Q: What surface does this 76-residue minibinder cover on its target, an HPt domain-containing protein from Allomuricauda?

Target: MATKITIQQFESQLKNAEQPFDIKNLLTECMGQVALLEELIRLFKQNVLEFIGNLKVHLTNEDMKGLAFACHKMKSGIKMMKAHGLLQIVEQIDLESKTGKDLKHLNFLYNHFIDEYSRLEKQIDRECDEMKNQ

Starting binder: MSERFRGMSKEELDAYVIEVVEDLADEFEDVYSSGDTTPKWDFLLRLLELRRELRERGVDEDFIKEVFSKIFKRLR

A: It covers a mostly helical patch where the target's hydrophobic Met31, Leu36, Leu40, Leu43, Phe44 and Met80 lie among its polar Glu29, Glu39, Arg42, Gln46 and Asn47. Binder helices 2 and 3 supply most contacts. All structures and binding effects here are computed, not measured.

Q: Each round starts from the best design so far, the parent. Binder Leu48, in helix 2, rests against target Leu40 and Met80. Is L48A likely to harm binding?

A: Yes, it is predicted to be very harmful. Ala48 only grazes target Leu36 and Leu40, the binder shifts, and its Tyr32 loses a hydrogen bond to target Glu39. Alanine probably leaves this hydrophobic space underfilled.

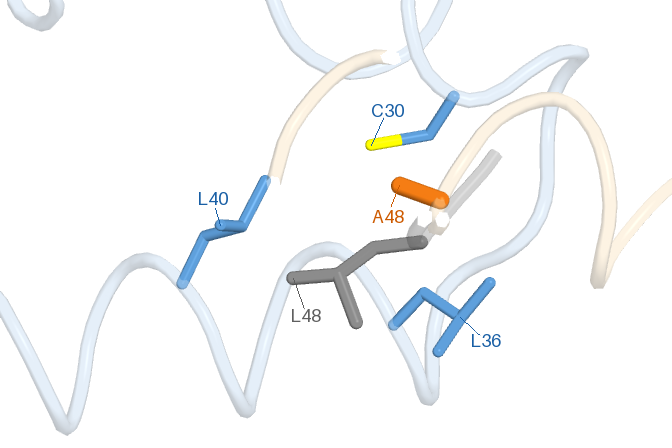
L48A near target Cys30, Leu36 and Leu40, with the old binder overlaid on the new pose (old side chain gray, new orange, target blue). Only one of the repeated predictions is pictured each time, with dashes for its possible hydrogen bonds; some don't hold up in repeat predictions, and the text doesn't count them.

Q: In helix 2, Thr37 hydrogen-bonds to target Gln46, and Trp41 meets target Leu40, Leu43, Phe44, Asn47 and Gly77. I only have budget for improvements. Does T37S/W41N qualify?

A: It doesn't; predicted binding drops sharply, and no reliable pose emerges. Small, polar asparagine may be a poor substitute for a ring here, though the two changes aren't separated.

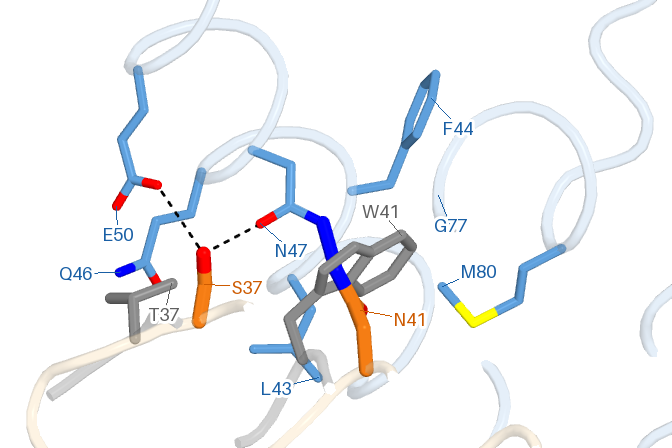
T37S/W41N near target Leu43, Phe44, Gln46 and Asn47.

Q: Leu75, in helix 3, touches target Leu36. Is L75M an improvement?

A: No; modelled binding is about the same, so the parent stays. Met75 keeps that contact and also reaches target Glu39, suggesting that another hydrophobic chain of similar size serves equally well.

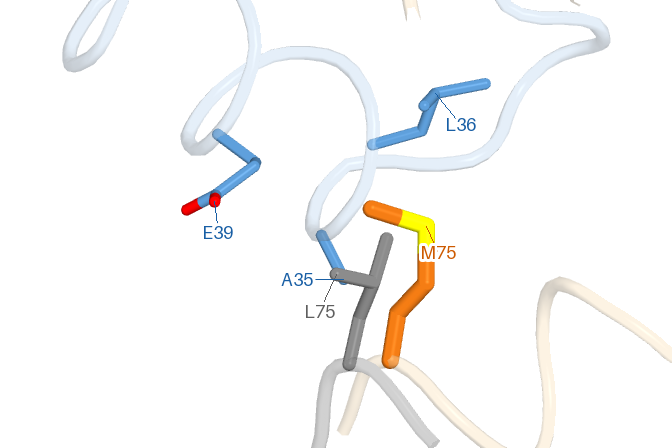
L75M beside target Ala35, Leu36 and Glu39.

Q: Glu49 in helix 2 lies against target Met80, and Lys65 in helix 3 against target Met31. Does E49D/K65V diminish binding?

A: No; predicted binding is enhanced, and this becomes the parent. Asp49 scarcely reaches target Met80, while Val65 still meets target Met31. Less charge against these methionines may help, but neither change can be credited alone.

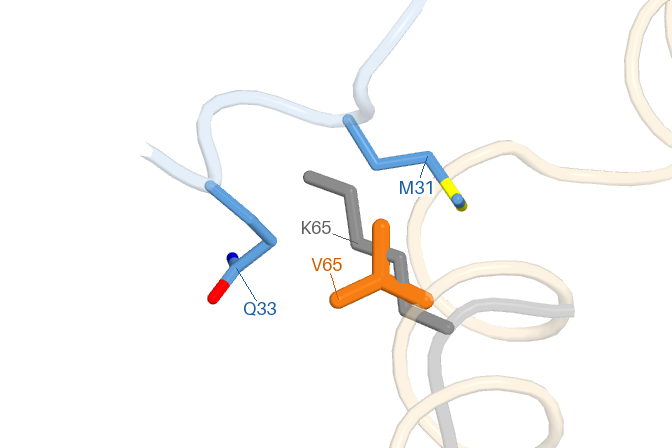
K65V beside target Met31 and Gln33.

Q: Leu45 in helix 2 contacts target Met80, and Phe72 in helix 3 contacts target Met31 and Gln33. Is L45W/F72M likely to hurt?

A: Yes, a large loss is predicted, with no dependable pose. Tryptophan may crowd the interface, or methionine may fit less well than the flat ring it replaces.

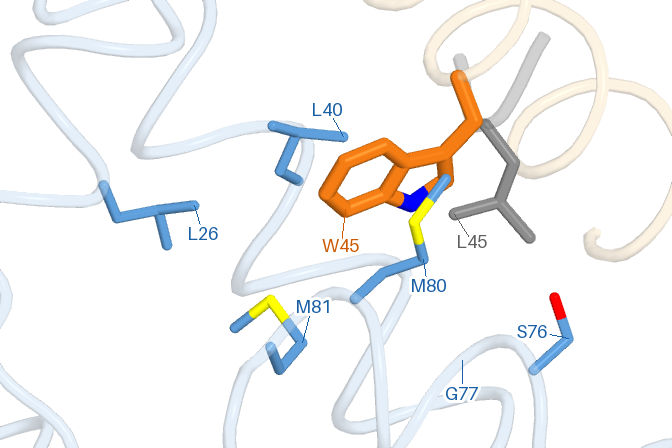
L45W near target Ser76, Gly77 and Met80.

Q: Binder Trp41 and Leu48 share target Leu40, and Leu48 also touches target Cys30 and Met80. Does W41R/L48Y earn a place in my budget?

A: It doesn't; computed binding falls steeply, and the binder's placement is uncertain. Burying a charge and a larger, hydroxyl-bearing ring on this greasy surface is plausibly costly.

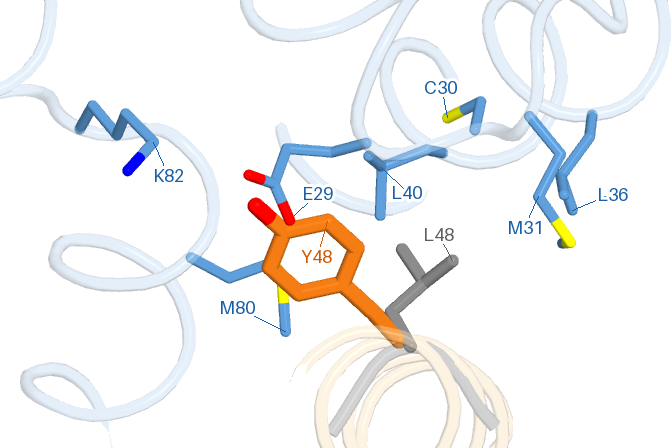
L48Y, overlaid on the earlier pose, near target Cys30, Leu40 and Met80.

Q: Back to binder Leu45, on target Met80, and binder Phe72, on target Met31 and Gln33. Does L45F/F72M improve binding?

A: No, it is a major predicted regression, again without a trustworthy pose. Both aromatic replacements at 45 come with F72M, so excess bulk there can't be distinguished from losing the ring at 72.

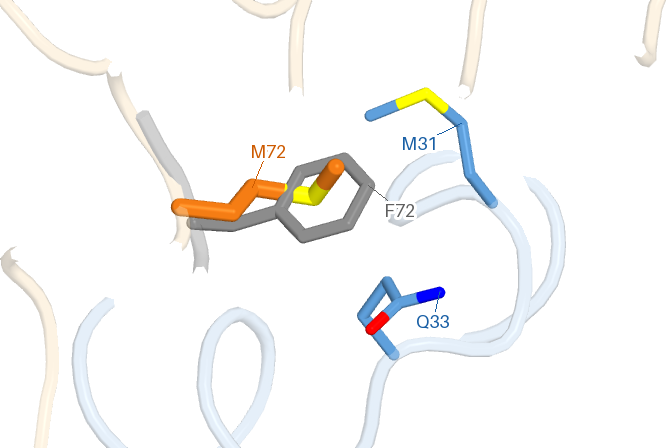
F72M beside target Met31 and Gln33.

Q: Tyr32, in helix 1, leans on target Glu39 and hydrogen-bonds to it. Is binding diminished with Y32Q?

A: No, it is predicted to be essentially undiminished, and the parent stays. Gln32 makes no lasting contact and binder Thr37 lets go of target Gln46, but binder Lys40 gains a salt bridge to target Glu39, which may compensate.

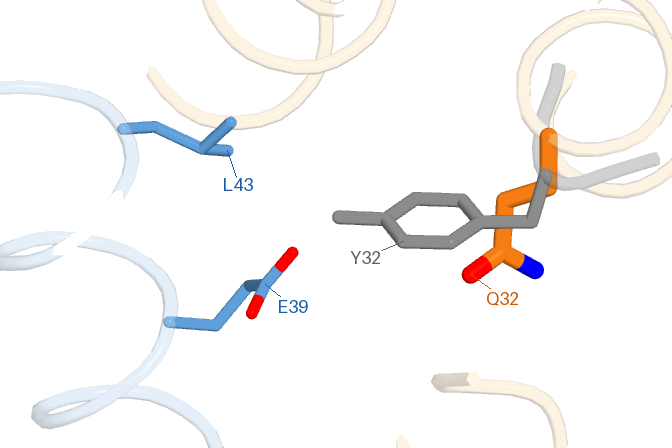
Y32Q near target Glu39 and Leu43.

Q: In helix 3, Glu61 brushes target Met31, while Leu75 now covers target Ala35, Leu36 and Glu39. Is E61L/L75R likely to be harmful?

A: Yes, severely so in the prediction, which finds no convincing pose. Arginine may spoil the hydrophobic contact with target Leu36, although E61L could contribute.

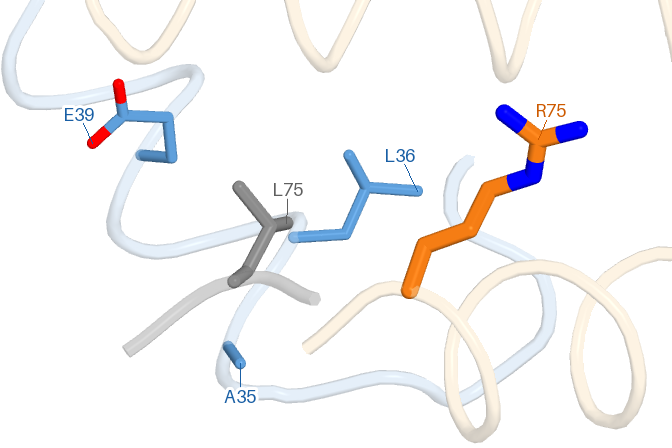
L75R, overlaid on the earlier pose, near target Ala35, Leu36 and Glu39.

Q: Binder Trp41 fills the site around target Leu40 and Gly77, and binder Val65 touches target Met31. Is W41H/V65T worth funding?

A: It isn't; predicted binding goes down. His41 hydrogen-bonds to target Asn47 and keeps target Leu43 and Phe44, but loses Leu40 and Gly77. Thr65 only skims target Met31 and Gln33. Lost packing at either position probably outweighs the new hydrogen bonding.

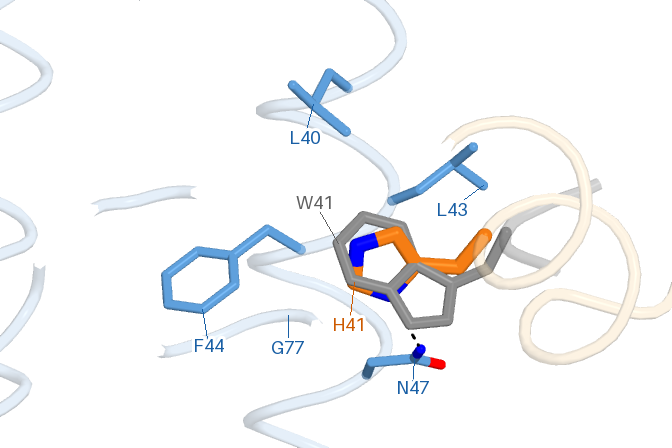
W41H among target Leu40, Leu43, Phe44, Asn47 and Gly77.

Q: Lys40, in helix 2, sits on target Leu43, close to target Arg42. Does K40Q represent an improvement?

A: Yes, a predicted improvement, and it becomes the parent. Gln40 keeps the leucine contact and hydrogen-bonds to target Arg42, though binder Thr37 loses its hydrogen bond to target Gln46. Relieving repulsion between positive charges is the likely benefit.

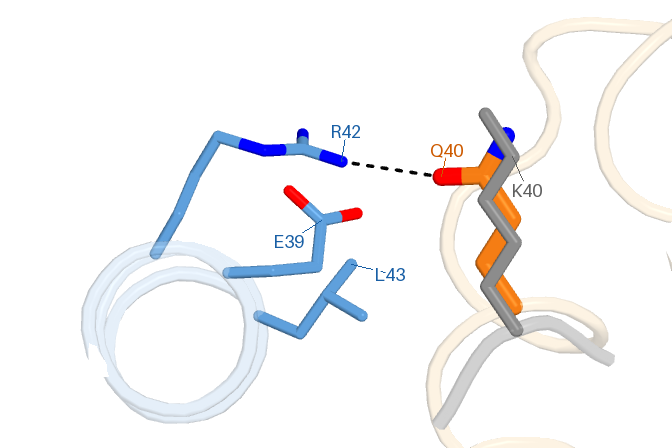
K40Q beside target Glu39, Arg42 and Leu43.

Q: Binder Trp41 now adds a hydrogen bond to target Asn47, and binder Phe72 still meets target Met31 and Gln33. Does W41F/F72L weaken binding?

A: No, modelled binding holds level, and the parent is kept. Phe41 touches the same residues as tryptophan without that hydrogen bond, and Leu72 adds target Leu36. Ring packing at 41 seems to matter more than the bond.

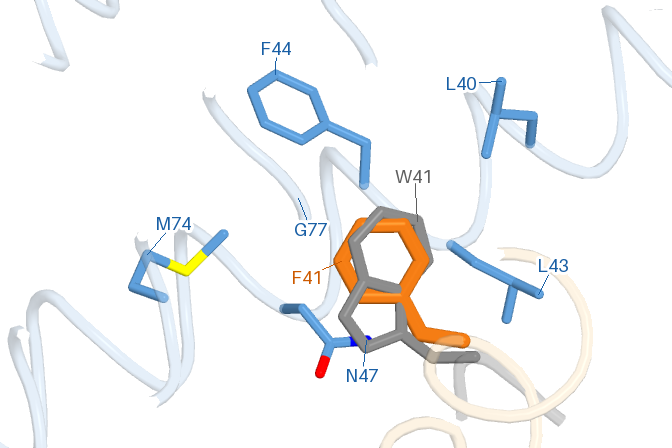
W41F among target Leu40, Leu43, Phe44 and Asn47.

Q: Binder Leu48 nestles against target Cys30, Leu40 and Met80, while Ile64 in helix 3 hardly reaches target Met31. Should I expect harm from L48W/I64W?

A: Yes, predicted binding is far weaker. Trp48 adds target Glu29 and Trp64 settles on target Met31, but binder Trp41 loses target Leu40, and binder Leu44 loses target Leu36 and Glu39. The added bulk apparently disturbs how helix 2 sits.

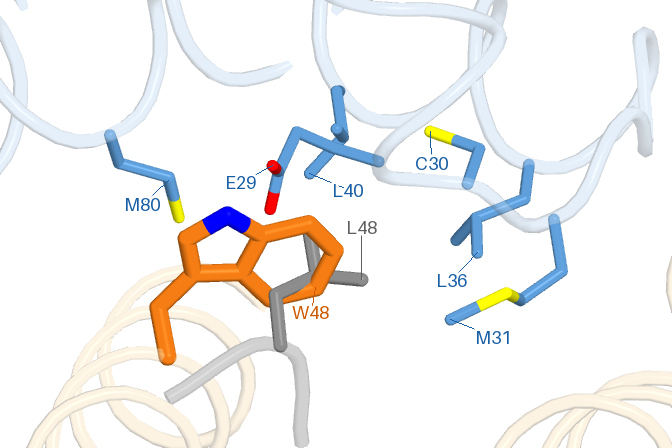
L48W near target Glu29, Cys30, Leu40 and Met80.

Q: In helix 2, Gln40 contacts target Arg42 and Leu43, and Arg52 grazes target Glu29. Does Q40M/R52Y qualify for my budget?

A: It doesn't; computed binding drops heavily, leaving no reliable pose. Methionine can't replace glutamine's hydrogen bond, but the contacts don't explain so large a loss, and R52Y may share the blame.

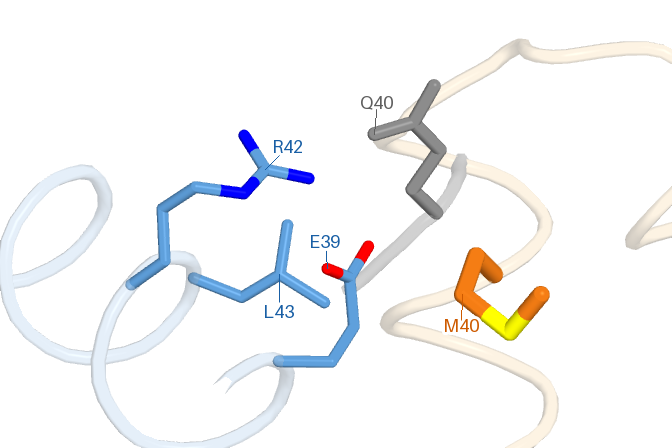
Q40M near target Glu39, Arg42 and Leu43.

Q: Binder Glu61 lightly touches target Thr28 and Met31, and binder Phe72 rests on target Met31 and Gln33. Is E61W/F72L an improvement?

A: No, a large predicted regression. Trp61 lies on target Met31, Leu72 adds target Leu36, and binder Arg51 moves its hydrogen bond from the backbone of target Thr28 to that of Glu29. Since F72L is tolerated alongside W41F, Trp61 is the likelier cause.

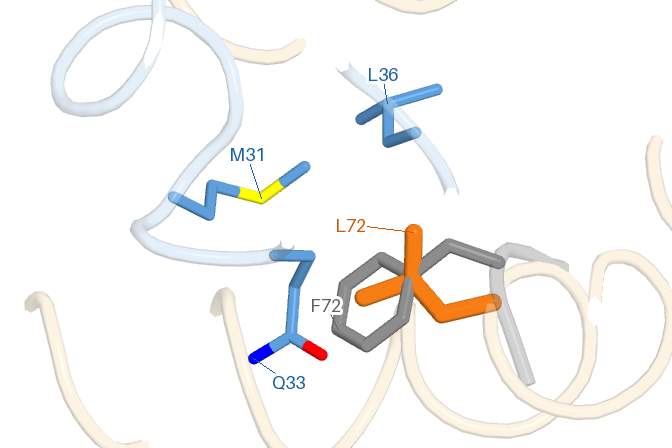
F72L beside target Met31, Gln33 and Leu36.

Q: In helix 2, Trp41 still covers the patch around target Phe44 and Asn47, while Leu47 has no consistent target contact. Is binding diminished with W41F/L47M?

A: No; it is predicted to be enhanced, giving a new parent. Phe41 preserves the ring's packing and Met47 reaches target Leu36. Binder Thr37 gains a backbone hydrogen bond to target Asn47, while binder Gln40 loses its bond to target Arg42. Methionine's longer reach may extend the hydrophobic interface, but no round isolates it.

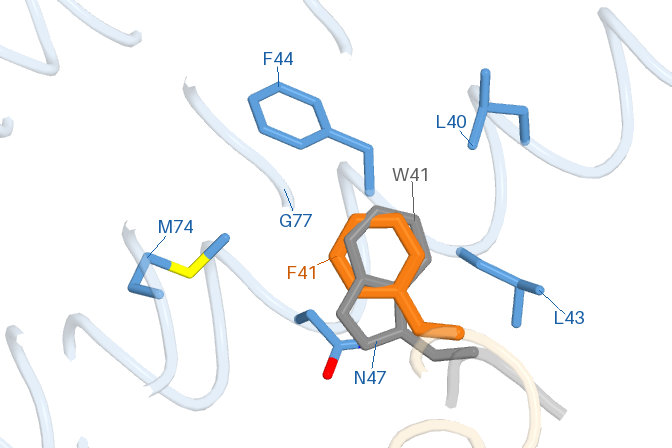
W41F among target Leu40, Phe44, Asn47 and Gly77.

Q: Phe43, in helix 2, makes no stable target contact, and binder Phe72 now touches target Met31, Gln33 and Leu36. Is F43Y/F72L likely to be harmful?

A: No, it is predicted to be neutral, so the parent stays. Tyr43 remains uninvolved, and Leu72 loses target Met31, perhaps offset by a new hydrogen bond from binder Arg76 to target Gln33.

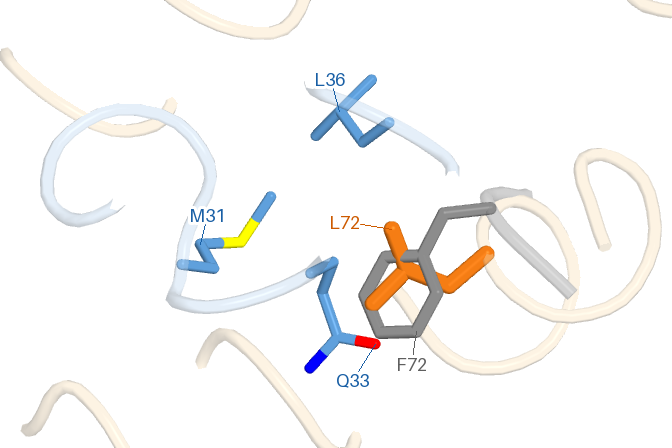
F72L near target Met31, Gln33 and Leu36.

Q: Which design is best overall?

A: The one carrying K40Q/W41F/L47M/E49D/K65V. It is predicted to bind far better than the start, with a confidently modelled interface.

Final binder: MSERFRGMSKEELDAYVIEVVEDLADEFEDVYSSGDTTPQFDFLLRMLDLRRELRERGVDEDFIVEVFSKIFKRLR

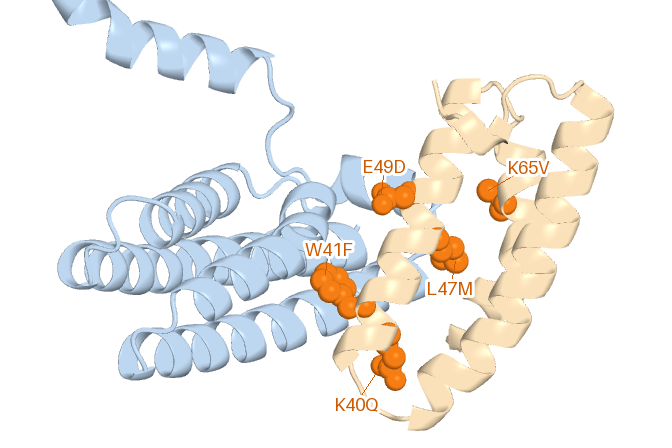
The final complex, with the target pale blue, the binder pale orange and the changed side chains as orange spheres.

Q: What does this target want from a binder?

A: The predictions favor a closely fitted hydrophobic face on helix 2. That means phenylalanine or tryptophan at 41, against target Leu40, Leu43, Phe44 and Gly77, with leucines at 44, 45 and 48 and methionine at 47. On helix 3, Val65, Phe68, Phe72 and Leu75 cover target Met31 and Leu36, and leucine at 72 or methionine at 75 can be tolerated. At the edge, neutral glutamine at 40 suits target Arg42 better than lysine does, binder Arg51 pairs with target Glu29, and binder Tyr32 appears replaceable.

They disfavor shrinking binder Leu48 to alanine. With less certainty, because the changes come in pairs, they also disfavor polar or charged side chains at 41, arginine at 75, and bulky aromatics at 45, 48 or 61.